# Fitting a helical minibinder to a glutathione peroxidase

How does a small protein grip a surface made largely of loops? This site on glutathione peroxidase from Blepharisma stoltei mixes aromatic rings, which offer nonpolar surface, with glycine-rich backbone and polar side chains, which lose their hydrogen bonds to water when covered. A binder has to accommodate both kinds of chemistry.

Target sequence: MGCTSSEPVQQSSIYEFTMNDIDGNPVSLAQYRGKVMIIVNVACGCGLTTKNYAQLNDLYSRYAEKALCILGFPCNQFFWQESGSHEEIKDHVRNFLNAKFDLFSKVEVNGKKACEMYKFLRQKSKLKGKRIGWNFGKFLIDKEGNIVNYYGPRTNPLSFEQDIVALLEKPSGQV

Starting binder, 70 residues: NPPLTPAERALVQAKLAFTEKNYRLTQQRYRDLAASSDPGDKLAQEYLDNFALAIEDFEEDMRVYRRMLQ

Here is the predicted structure of the unmutated complex.
């Protein structure tokens, strides 16, 4: 019975994952329950970097106090555009790119060594297990942990602002 | 529109240098992939398209930084 190249994920919720932040400290994703999350794979050496970070920063600055979280996951799988050490990445993100949102340790998002969280995101989203295509793929997750959309690398963050606002305006636990 | 302070100028110069380095790396990656892939390789073609977009964005960033330093 060799049905697929990857097995279905066992987790039923994004809140079951613990990921290391950029400093190596474990962070339970359950702490984001009740907040809208954007999960994005990032890279410092990509041509898309300036525009994506600028627009993610703008959204974060305006909506963080209204329960928006942005979780940046450095990934080196797209032609080595995130090859720095964690310290170098953190310094660049905080000081050159001026991002204040949450920054995590490097992960793989595709292939056999993809982290379990990204296997879950790919399988439980409209990607239906397909690979992440490039740097700056964005998953939008509602206050209950449902993956409501995926936006590809070429979709600018401000273009889906109204999707974010709609989720932020929903009461938690309301149907 | 006040002129850049010395610290602001140094930061823009560092951003420009970083951008120029990655621009050259991306151009080389584009050439290498284009030379090593078959025309029908859809994944390679997708990556080449991503590099082409990245090259345009790097060029815009460099124009912005160079203008700031004038």

The binder's first helix runs past the target's Phe96, His92 and Gly45 to Phe79. Its second faces the target's Trp134, Arg154, Gly47 and Thr50. Each step applies substitutions to the baseline, the best binder so far. All structures, and all verdicts on whether binding improves, weakens or holds, are computed rather than measured.

## Step 1: F51M/D61S

The calculation strongly disfavors this pair. In the baseline, binder Phe51 rests against the target's Phe79 and Trp134, while binder Asp61 hydrogen-bonds to target Thr50. Methionine trades a rigid ring for a flexible chain, and serine has less reach than aspartate. Either could matter, but the variant yields no reliable complex to inspect. The baseline stays.

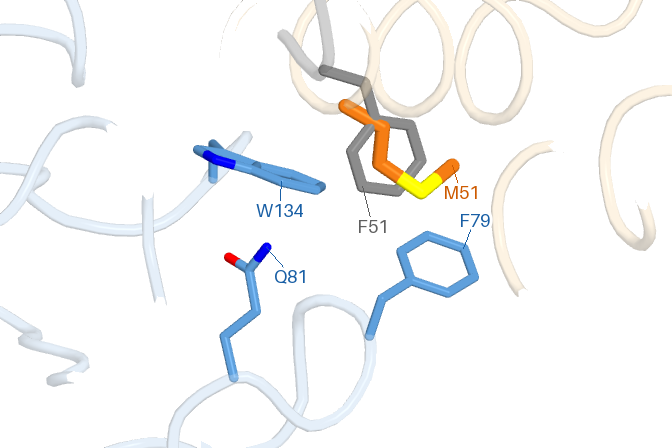
F51M near target Phe79, Gln81 and Trp134, with the old side chain gray, the new one orange and target residues blue. The close-ups each come from a single predicted structure, whose polar contacts are dashed; the text follows the consensus of the predictions, so the two can differ.

## Step 2: N22D/F58Q

This variant is also heavily disfavored, and its placement is uncertain. Binder Asn22 and Phe58 originally cover the target's loop from Gly45 to Gly47. Aspartate brings a charge close to that backbone, and glutamine removes a broad nonpolar face. Their effects cannot be separated, and neither is kept.

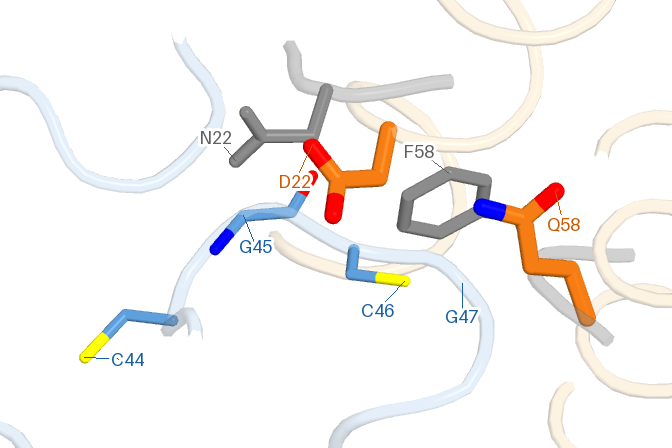
F58Q and N22D beside target Cys44, Gly45, Cys46 and Gly47.

## Step 3: A14Q/N50Q/F51Y/D57S

Together these are strongly disfavored, leaving the baseline unchanged. They disturb several regions: binder Ala14 sits on target Phe96, binder Asn50 hydrogen-bonds to target Arg154, binder Phe51 meets the target's aromatic pair, and binder Asp57 forms a salt bridge with target Lys51. Without a dependable model of the variant, no single cause emerges.

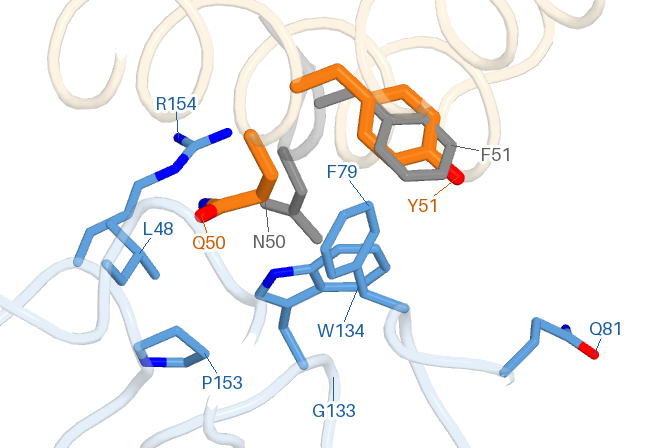
N50Q and F51Y among target Phe79, Trp134, Pro153 and Arg154.

## Step 4: R29L/F58W

The calculation disfavors these by a wide margin and finds no convincing binding position. Binder Arg29 lies along target Phe79 and donates a hydrogen bond to its backbone, which leucine's side chain cannot do. Tryptophan at binder position 58 may also be too bulky against target Cys46 and Gly47. Both are dropped.

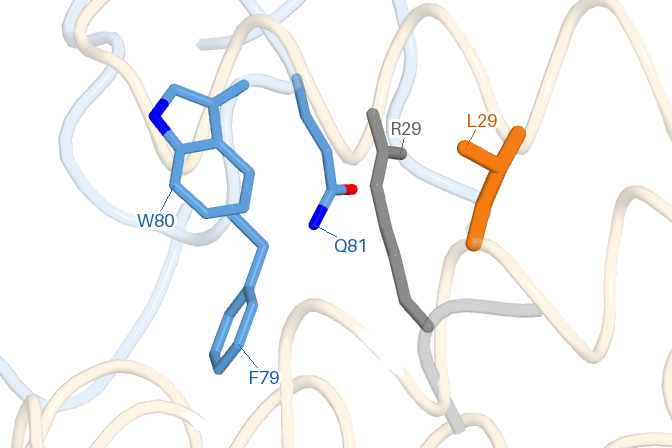
R29L laid onto the earlier design's pose, near target Phe79, Trp80 and Gln81.

## Step 5: R29K/A54S

This pair is favored and becomes the baseline. Binder Lys29 preserves the hydrogen bond to the backbone of target Phe79 but loses arginine's packing there. Binder Ser54 only grazes target Cys46, Gly47 and Leu48. Elsewhere, binder Phe18 loses contact with target Gly45, and binder Asn50 loses its bond to target Arg154. These contacts do not explain the gain.

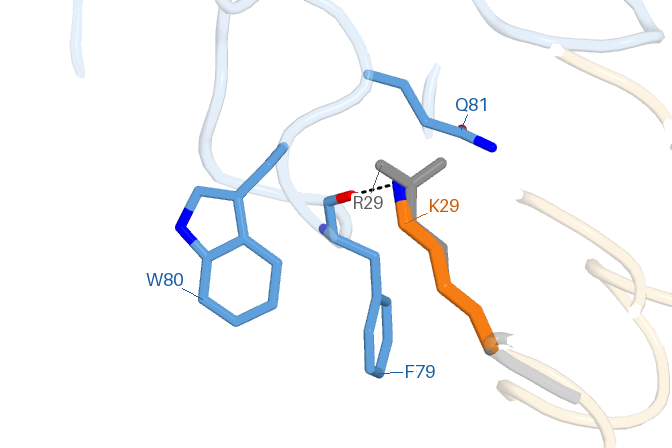
R29K beside target Phe79, Trp80 and Gln81.

## Step 6: K29R/N50M

The calculation favors this combination, and both substitutions carry forward. Restoring binder Arg29 recovers the packing on target Phe79. Binder Asn50 was touching target Trp134, whereas Met50 reaches target Arg154 as well. Methionine plausibly suits the indole ring and the hydrocarbon part of arginine, though the gain could come from either substitution.

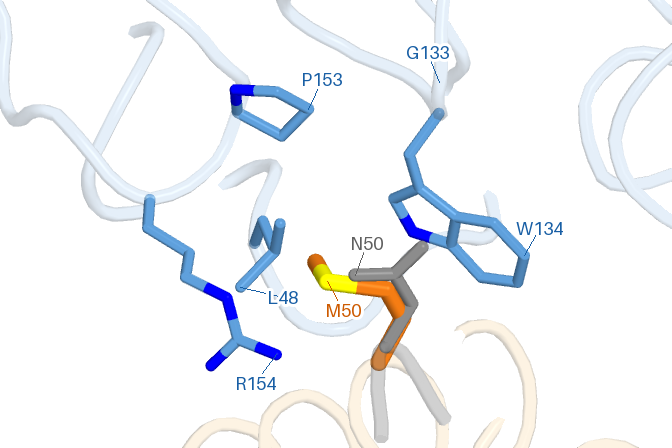
N50M near target Leu48, Trp134, Pro153 and Arg154.

## Step 7: M50H/F51L/D57M/F58Q

The result is essentially neutral, so the baseline stands. Binder His50 keeps contact with target Trp134 and exchanges Arg154 for Pro153, while binder Leu51 still meets target Phe79 and Trp134. Binder Met57 adds packing on target Lys51, and the backbone of binder Asp49 bonds to target Arg154. These gains may offset binder Gln58 losing target Cys46. F58Q, also present in step 2, is therefore tolerable in some company.

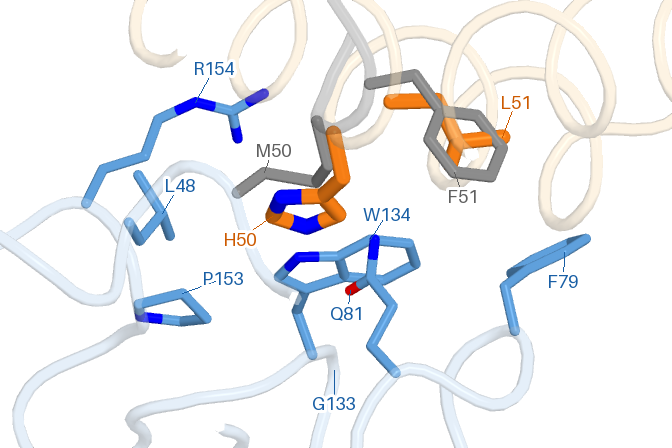
M50H and F51L near target Phe79, Trp134, Pro153 and Arg154.

## Step 8: R29Y/Y47M/D49L/F58N

This set is sharply disfavored and is discarded. It removes binder Arg29 and Tyr47, which both lie against target Phe79, and the Phe58 ring from target Cys46 and Gly47. Binder Asp49 had only brushed target Arg154. The combined loss of packing may be responsible, but the variant cannot be placed with confidence.

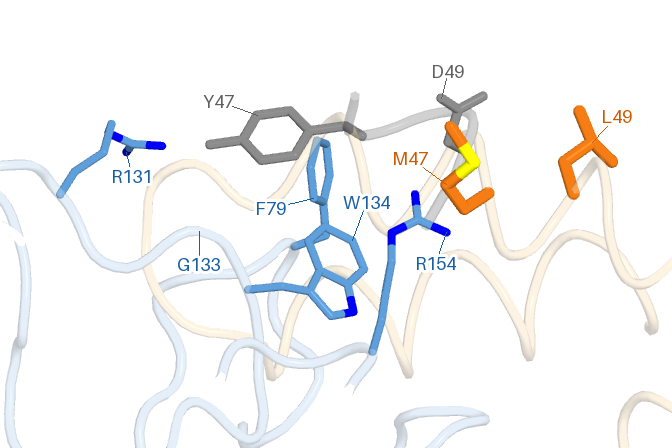
Y47M and D49L laid onto the earlier design's pose, near target Phe79, Arg131, Trp134 and Arg154.

## Step 9: E20Q/I55L

The calculation strongly disfavors this pair, and the baseline holds. Neither binder Glu20 nor Ile55 touches the target consistently, yet no trustworthy complex emerges once they change. The contacts offer no explanation, although an effect on the binder's own helices is possible.

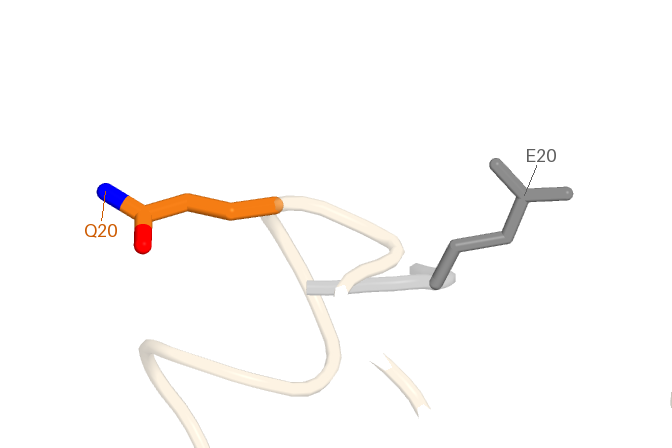
E20Q laid onto the earlier design's pose, with no target residue close enough to draw.

## Step 10: L11Y/Y65F

These are disfavored and not retained. Binder Tyr11 keeps leucine's packing on target Phe96 and adds hydrogen bonds to that residue's backbone and to target Asn98. However, binder Lys15 loses its own bond to the same backbone, and binder Phe65 gives up tyrosine's faint contact with target Thr50. A new hydrogen bond may be worth little if it displaces an existing one.

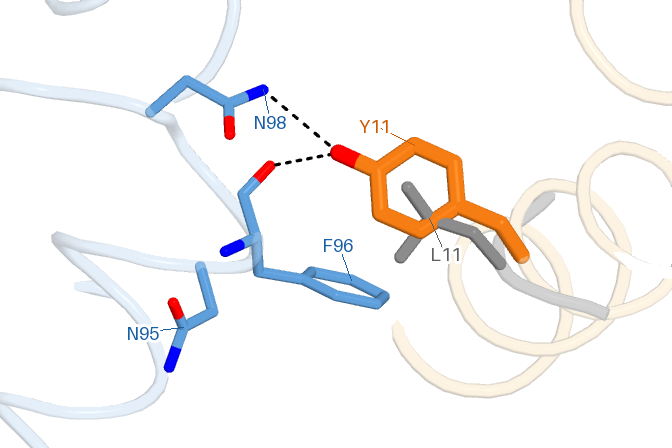
L11Y near target Asn95, Phe96 and Asn98.

## Step 11: A14V/Y47L

The calculation disfavors this pair too, so the baseline remains. Binder Val14 still sits on target Phe96, and binder Leu47 still touches target Phe79 and Trp134. Binder Ser54 even gains a hydrogen bond to the backbone of target Gly47. The partners alone do not account for the decline, which may reflect a poorer fit of the branched side chains.

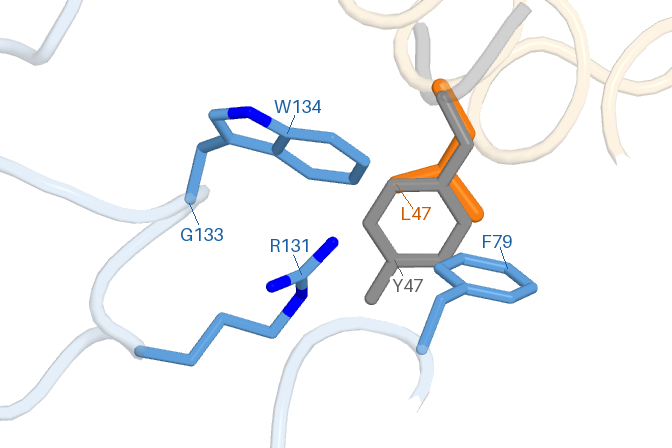
Y47L near target Phe79, Arg131, Gly133 and Trp134.

## Step 12: L11N/F18Y/R29Q/M50E

This variant is strongly disfavored and is set aside. Binder Tyr18 gains a hydrogen bond to the backbone of target Cys44, and binder Glu50 forms a salt bridge with target Arg154. Against that, binder Asn11 leaves target Phe96, and binder Lys15 loses its bond there. Binder Gln29 keeps the bond to target Phe79 but not the packing. The new polar contacts apparently cannot repay these losses.

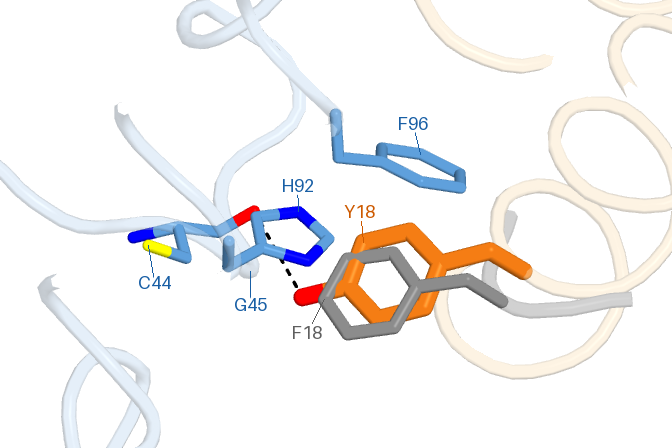
F18Y among target Cys44, Gly45, His92 and Phe96.

## Step 13: F18N/N22G/Y47L/L53I

The calculation comes down heavily against these, and none is kept. Binder Phe18 had covered target Cys44, Gly45 and His92, but Asn18 scarcely reaches His92, and binder Gly22 no longer meets target Gly45. Binder Leu47 loses target Phe79, while binder Ile53 touches target Arg154 instead of Leu48. The smaller side chains probably leave too much of the site uncovered.

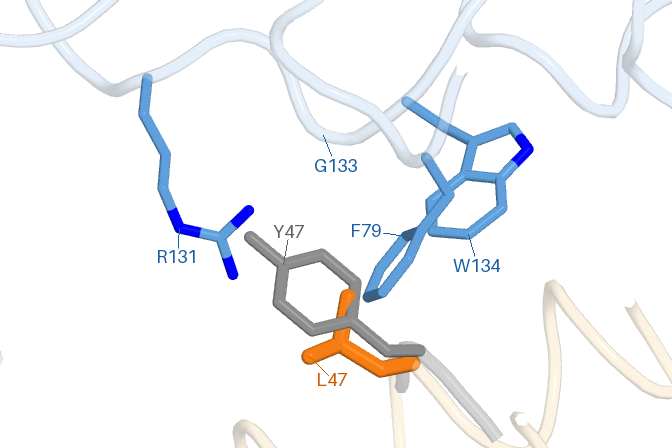
Y47L beside target Phe79, Arg131, Gly133 and Trp134.

## Step 14: R29Y/F58G

This pair is disfavored by a large margin, leaving the baseline in place. Binder Tyr29 only skims target Phe79 and Gln81, without arginine's backbone hydrogen bond. Binder Gly58 has no side chain to cover target Cys46 and Gly47, and may loosen its helix. Binder Lys15 also loses its bond to target Phe96, suggesting that the disturbance spreads.

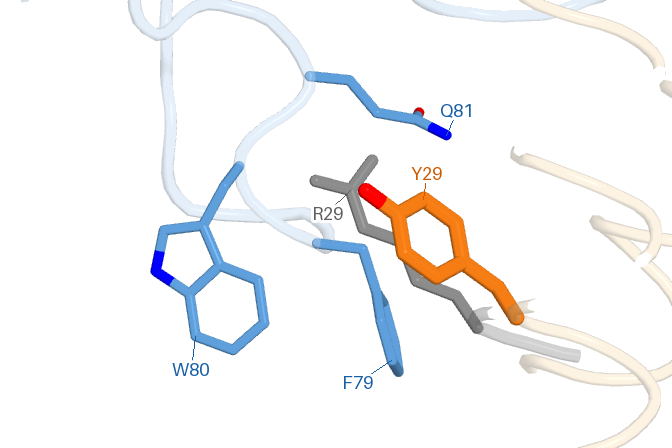
R29Y near target Phe79, Trp80 and Gln81.

## Step 15: L43D/Y47E

The calculation is indifferent to this pair, which is not adopted. Binder Leu43 was hardly touching target Arg131, and Asp43 now forms a salt bridge with it. Binder Glu47 still lies against target Phe79 and Trp134, and binder Glu46 pairs with target Arg154. Charge complementarity may compensate for the missing tyrosine ring.

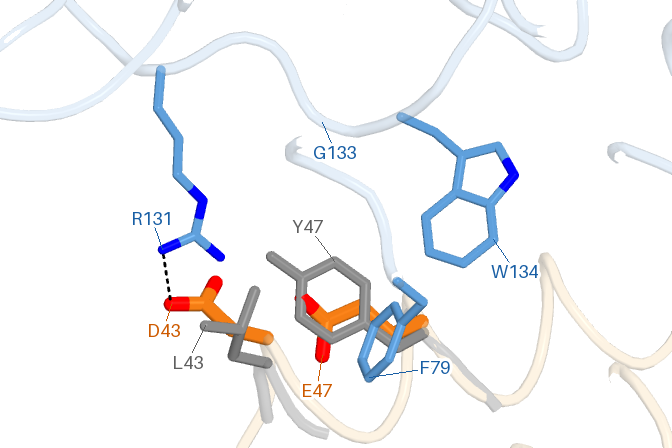
Y47E and L43D near target Phe79, Arg131 and Trp134.

## Step 16: N22H/S54E/I55L/D57G

These substitutions are favored by the calculation and form the new baseline. Binder Ser54 made only glancing contacts, whereas Glu54 packs against target Cys46, Gly47 and Trp134. It also hydrogen-bonds to the target's Gly47 backbone, Gln81 and Trp134, so its carboxylate appears to reach donors that serine cannot. Binder His22 stays on target Gly45, which binder Phe58 now also touches.

Binder Gly57 retains little contact with target Gly47, but may usefully remove a negative charge near Glu54. Binder Leu55 stays clear of the target, and its presence shows that I55L, seen in step 9, is not always prohibitive. Glu54 is the likeliest source of the gain, though no variant isolates it.

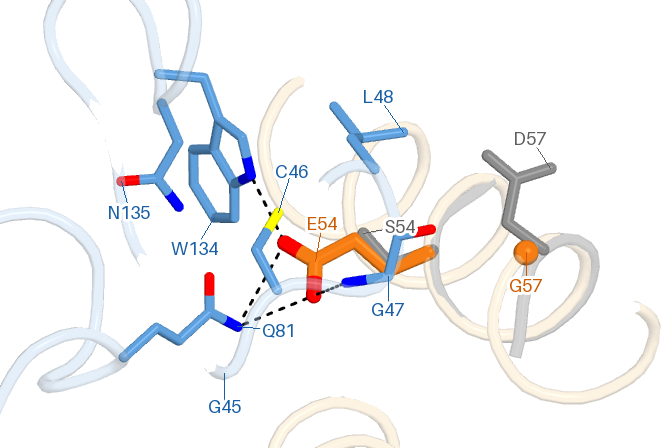
S54E and D57G near target Cys46, Gly47, Gln81 and Trp134.

## Step 17: Y47R/F58I

The calculation strongly disfavors this pair, and the baseline is retained. Binder Arg47 keeps tyrosine's partners but brings positive charge toward target Arg131. Binder Ile58 touches only target Gly47, losing Gly45 and Cys46. Farther off, binder Leu11 and Ala14 lose target Phe96, suggesting a shift that a new bond from binder His22 to target Gly45 does not offset.

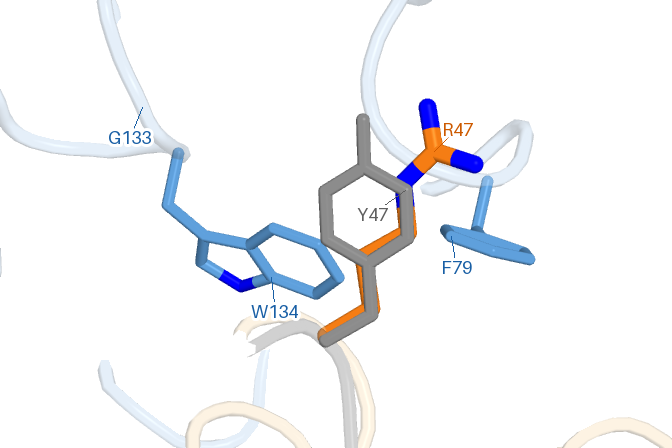
Y47R near target Phe79, Gly133 and Trp134.

## What this target wants from a binder

The best design comes from step 16 and differs from the start by N22H/N50M/A54E/I55L/D57G. The calculation strongly favors it over the starting binder and models its interface confidently.

Final binder: NPPLTPAERALVQAKLAFTEKHYRLTQQRYRDLAASSDPGDKLAQEYLDMFALELEGFEEDMRVYRRMLQ

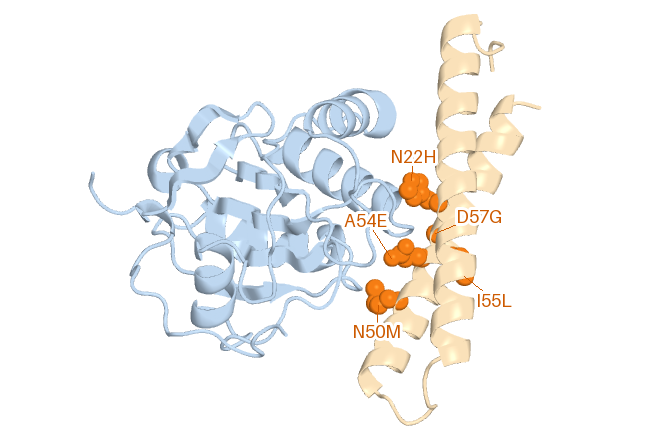
The final complex, with the target pale blue, the binder pale orange and side chains that differ from the start as orange spheres.

The predictions favor covering the target's exposed rings while supplying partners for its backbone. On the first helix, binder Leu11, Ala14 and Lys15 gather around target Phe96, with lysine bonding to its backbone. Binder Phe18 and His22 cover the region around target Gly45. Binder position 29 suits a long hydrogen-bond donor, arginine or lysine, directed at target Phe79.

On the second helix, the favored arrangement puts binder Tyr47 and Phe51 against target Phe79 and Trp134, with binder Met50 spanning target Trp134 and Arg154. Binder Glu54 supplies an acceptor for the target's Gly47, Gln81 and Trp134. Binder Phe58 lies over the target's glycine-rich loop, and binder Asp61 bonds to target Thr50. Some flexibility remains, since combinations containing binder Glu47, or Leu51 and Gln58, come out neutral.

The predictions generally discourage shrinking binder Phe18 or Phe58, losing the backbone bonds from binder Lys15 and Arg29, and trading established packing for extra polar contacts. Because every step combines substitutions, these preferences apply most firmly to the combinations modelled.